# Shaping a nanobody against Rhizobium MutT

The target was the DNA mismatch repair protein MutT from Rhizobium: MPTDAGSASPRAQEAAQREIAQAGAICFRKKAKQPLEVLLIGSRRNGRWGIPKGHIEPGETTRETATREAFEEAGIRGKVAKKIVGSFTYTKDSSVLTYRVEVHMLAVAEVLRDFPEKGIRRTQWVSIDVAAREVAQPGLRQILRDLS

The starting nanobody, numbered sequentially along its chain, was: EVQLVESGGGLVQPGGSLRLSCAASRFTLIGFELYWVRQAPGKGLEWVSEIEVNGNTTKYPDSVKGRFTISRDNAKNTLYLQMNSLRPEDTAVYYCAAKELDWEGGPSESRKSYRGQGTLVTVSS

Every structure and binding outcome here came from a predictive model, and none was measured.

## CDR3 and the strand around the target's Val80

The first candidate changed the nanobody's glutamate 100 to aspartate, and it was predicted to bind more weakly. Glu100 had formed a salt bridge with the target's Lys79, whereas Asp100 made no lasting contact, probably because its side chain was a carbon shorter. The starting design remained the parent, the one on which further mutations were made.

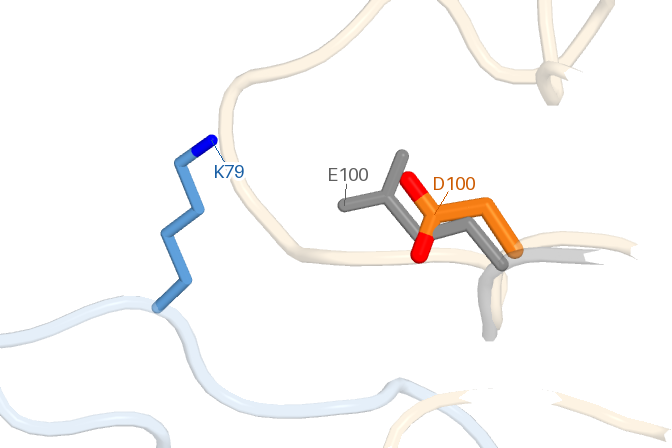
Glutamate 100 to aspartate beside the target's Lys79, with the old side chain gray, the new one orange and the target's residues blue. In every panel, a dashed line is a polar contact in that particular model; some don't hold up in repeat predictions, and the text doesn't count them.

Changing glutamate 104 to phenylalanine left predicted binding about the same. Both residues made a backbone hydrogen bond with the target's Val80, and the ring also lay against its Arg63 and Lys82. The extra contact brought no clear benefit, so the parent stayed.

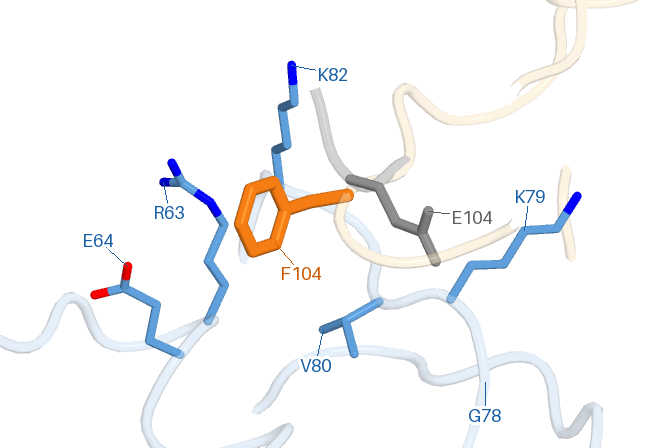
Glutamate 104 to phenylalanine, near the target's Arg63, Val80 and Lys82.

Further along CDR3, glutamate 109 to aspartate was, by the model, about as likely to bind as the parent. Neither residue engaged the target, which probably explained the indifference, and Glu109 was retained.

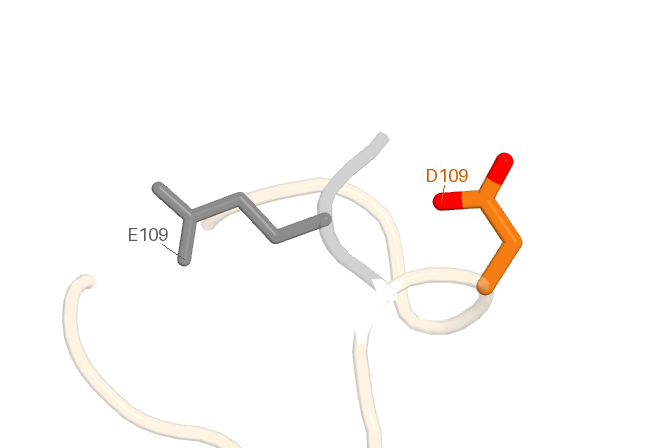
Glutamate 109 to aspartate, with the parent laid onto the new pose and no target residue close enough to draw.

Next came tryptophan 103 to aspartate, which the model judged far less likely to bind. The indole had nestled among the target's Phe28, Lys79, Val80, Ala81 and Ala107. With aspartate, the nanobody could not be placed reliably, suggesting that a small charged group was a poor substitute on this largely nonpolar patch.

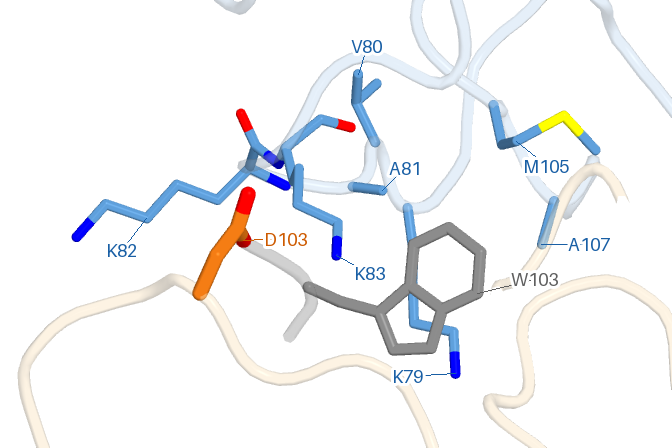
Tryptophan 103 to aspartate, laid onto the parent's pose near the target's Lys79, Val80, Ala81 and Ala107.

## CDR2, CDR3 and the target's surface from Asp146 to Phe28

In CDR2, asparagine 56 to arginine was predicted to bind more tightly. Asn56 had offered the target's Asp146 a hydrogen bond. Arg56 rested against that aspartate, formed a salt bridge with it and hydrogen-bonded to the backbone of the target's Val85. Reach and positive charge both plausibly helped, and this candidate became the parent.

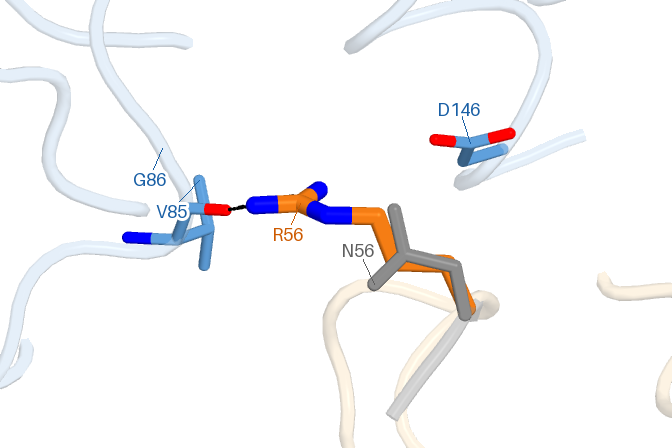
Asparagine 56 to arginine, with the target's Val85, Gly86 and Asp146.

On that background, tryptophan 103 to glutamate made binding far less likely, by the model. Trp103 had covered the same target patch, here including Met105, and no trustworthy arrangement emerged without it. The longer acid apparently could not replace the ring either.

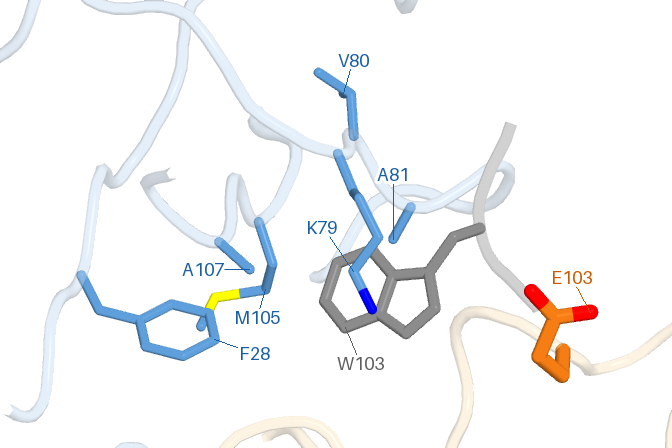
Tryptophan 103 to glutamate, laid onto the parent's pose near the target's Phe28, Ala81, Met105 and Ala107.

The next candidate combined glycine 55 to serine, arginine 56 to methionine and glutamate 104 to arginine, and its predicted binding was much weaker. Ser55 gained a hydrogen bond to the backbone of the target's Asp146, but Met56 only grazed that residue, losing the salt bridge. In this parent, Glu104 had paired with the target's Arg63. Arg104 bonded to it through its own backbone instead, and lost the bond to the target's Val80. The broken charge pairs were likely culprits, though no mutation could be singled out.

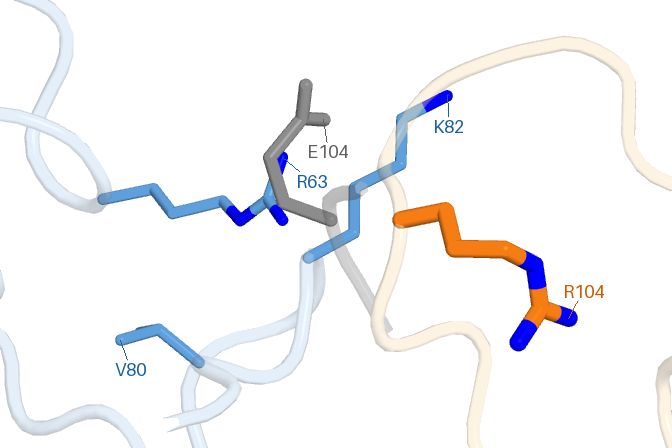
Glutamate 104 to arginine, with the target's Arg63, Val80 and Lys82.

With leucine 101 to asparagine in CDR3, the model found binding less likely. Leu101 had brushed the target's Ala81 and Met105, and Asn101 brushed only Ala81. A polar amide may have suited those nonpolar neighbours less well, although such light contacts explained little. Leucine stayed.

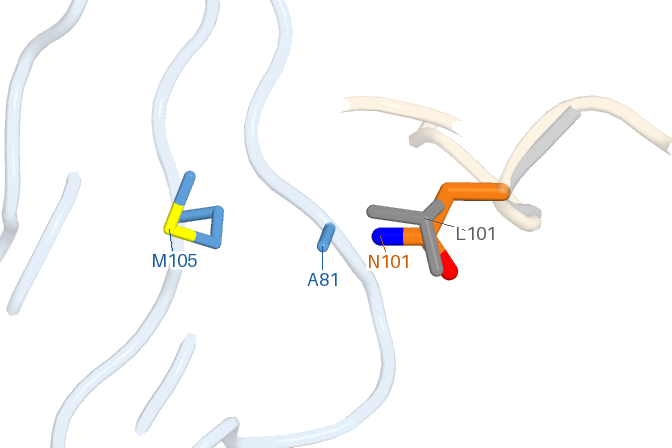
Leucine 101 to asparagine, beside the target's Ala81 and Met105.

Glutamate 33 to tyrosine, asparagine 54 to valine and tryptophan 103 to phenylalanine, one in each CDR, were together predicted to bind far more weakly. Tyr33 gave up a salt bridge with the target's Lys83. Val54 kept contact with the target's Val85 and added Asp146, while the nanobody's Arg56 lost its bond to Val85. Phe103 held most of tryptophan's patch, missing the target's Met105. The lost charge and smaller ring could each have mattered, and nothing was carried forward.

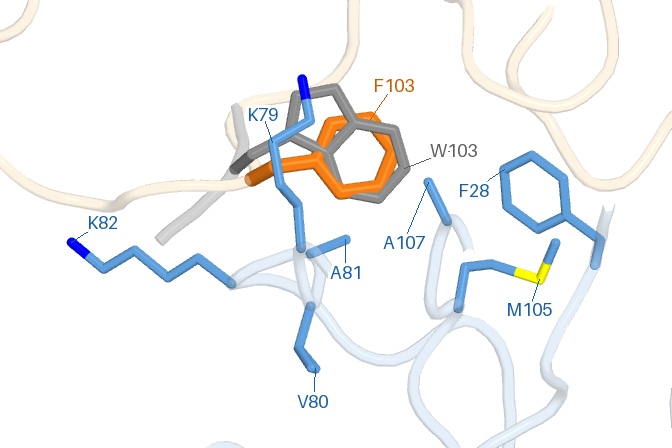
Tryptophan 103 to phenylalanine, among the target's Phe28, Lys79, Ala81 and Met105.

Another combination, glutamate 52 to methionine, arginine 56 to asparagine and tryptophan 103 to phenylalanine, came out much less likely to bind in the model. CDR2 lost its salt bridges from Glu52 to the target's Lys83 and from Arg56 to its Asp146, and Phe103 missed the target's Phe28 and Met105. New contacts from the nanobody's Gly55 and Leu101 evidently did not compensate, but the blame could not be divided among the mutations.

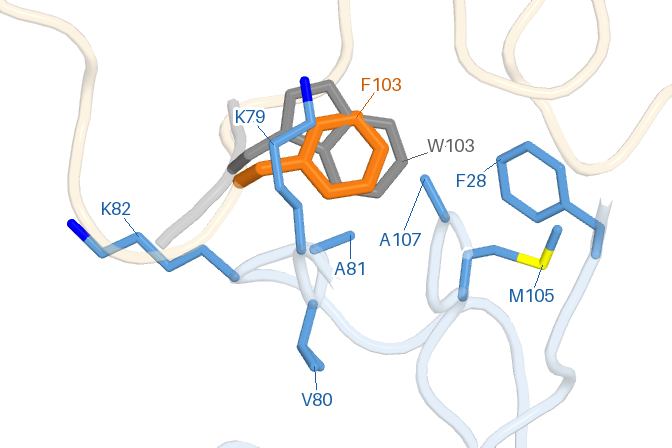
Tryptophan 103 to phenylalanine, with the target's Phe28, Val80, Met105 and Ala107.

## CDR1 and the target's Phe28 and Lys30

Mutating the nanobody's threonine 28 to leucine tightened predicted binding. Threonine had only skimmed the target's Phe28, Lys30 and Leu36, whereas leucine settled against Phe28 and Lys30. Its larger hydrocarbon side chain probably suited the aromatic ring and the lysine's carbon stem. The nanobody's Leu101 also closed onto the target's Ala81. Leu28 joined Arg56 in the new parent.

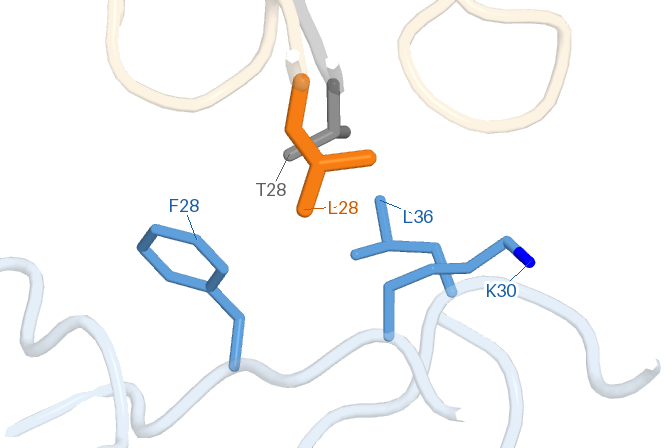
Threonine 28 to leucine, facing the target's Phe28, Lys30 and Leu36.

Next door, leucine 29 to isoleucine made no appreciable difference to modelled binding. Neither isomer held a contact with the target, so moving the branch probably changed little at the interface. Leu29 was kept.

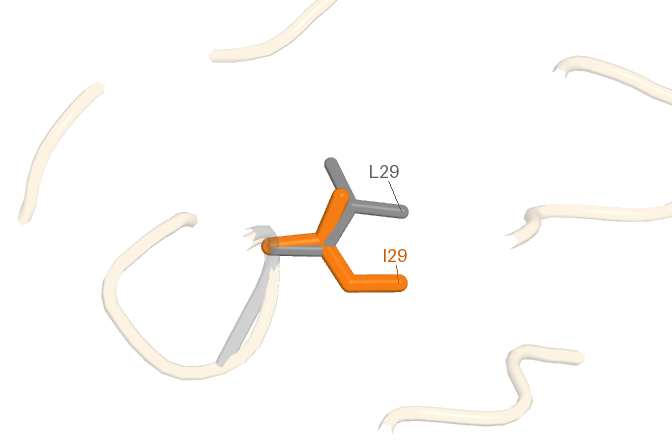
Leucine 29 to isoleucine, with no target residue near enough to show.

## The target's stretch from Lys79 to Lys83, and its Phe28

Back in CDR2, glutamate 52 to arginine was less likely to bind, by the model. The salt bridge with the target's Lys83 vanished, and Arg52 found no stable partner. The nanobody's Glu33 also lost its bridge to that lysine, and Arg56 its bond to the target's Val85. Reversing one charge seemed to unsettle its neighbours, and the parent stood.

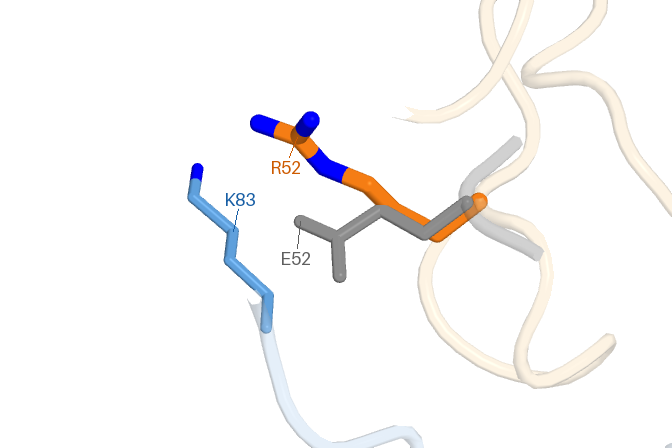
Glutamate 52 to arginine, near the target's Lys83.

A candidate carrying glutamate 52 to isoleucine, asparagine 54 to aspartate and aspartate 102 to isoleucine was predicted to bind much more weakly. Ile52 let go of the target's Lys83. In CDR3, Ile102 kept the backbone bond and close contact with the target's Lys82 but lost the salt bridge. Asp54 still lay against the target's Val85, now joined by the nanobody's Val53. Removing acidic partners from the lysines was a plausible cause, though these mutations were not tested separately.

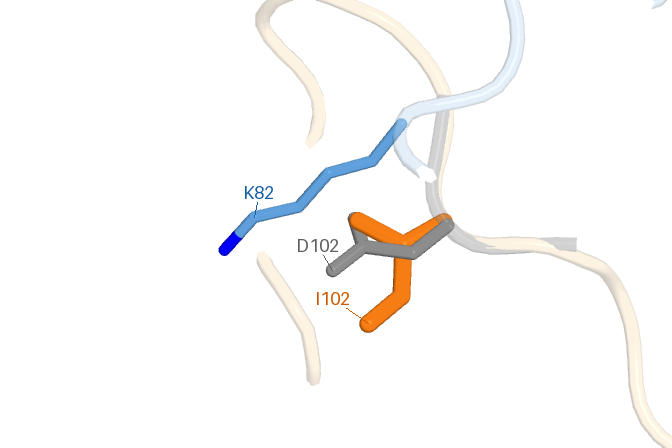
Aspartate 102 to isoleucine, beside the target's Lys82.

Glycine 31 to alanine in CDR1, with glycine 106 to valine and serine 108 to proline in CDR3, made the nanobody more likely to bind, by the model. Ala31, like the glycine, only grazed the target's Phe28. Val106 came lightly against its Lys79, and position 108 still made no lasting contact. The nanobody's Glu104 gained closer contact with the target's Val80. These small shifts hardly explained the gain. Stiffer loops were one possibility, but no single mutation could take the credit, and all three were kept.

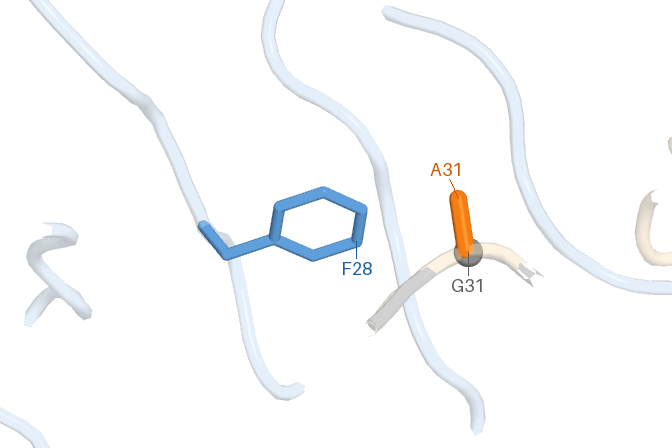
Glycine 31 to alanine, next to the target's Phe28.

## The whole interface

The best design carried Leu28, Ala31, Arg56, Val106 and Pro108, and was predicted to bind far more tightly than the start, with a confidently modelled interface.

Its sequence was: EVQLVESGGGLVQPGGSLRLSCAASRFLLIAFELYWVRQAPGKGLEWVSEIEVNGRTTKYPDSVKGRFTISRDNAKNTLYLQMNSLRPEDTAVYYCAAKELDWEGVPPESRKSYRGQGTLVTVSS

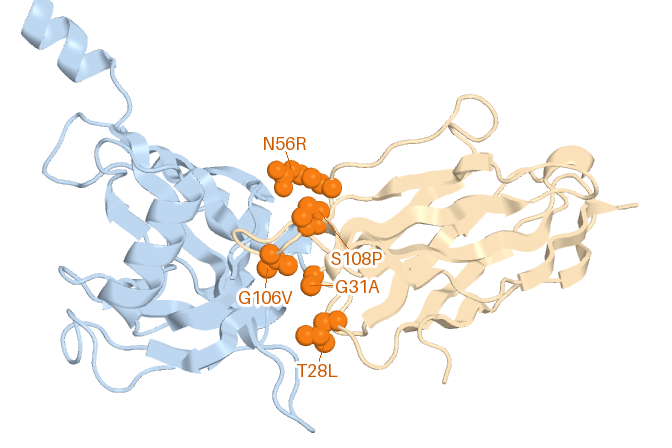
The final complex, with the target pale blue, the nanobody pale orange and the side chains that differ from the start as orange spheres.

The predictions favored a nonpolar centre ringed by complementary charges. At that centre, the nanobody's Trp103 covered the target's patch around Phe28, Ala81 and Ala107. Hydrophobic side chains at 28 and 101 supported it, as did Ile30, which was never varied. Around it, they favored acids at 33 and 52 for the target's Lys83, an acid at 102 for Lys82, glutamate's reach at 100 for Lys79, and arginine at 56 for Asp146, although 33 and 102 were changed only in combinations. The backbones of 102 and 104 bonded to the target's Lys82 and Val80, and 104 tolerated phenylalanine.

The changes to avoid, by the model, were above all an acid at 103, then a shorter acid at 100, asparagine at 101 or arginine at 52, along with combinations that stripped away salt bridges.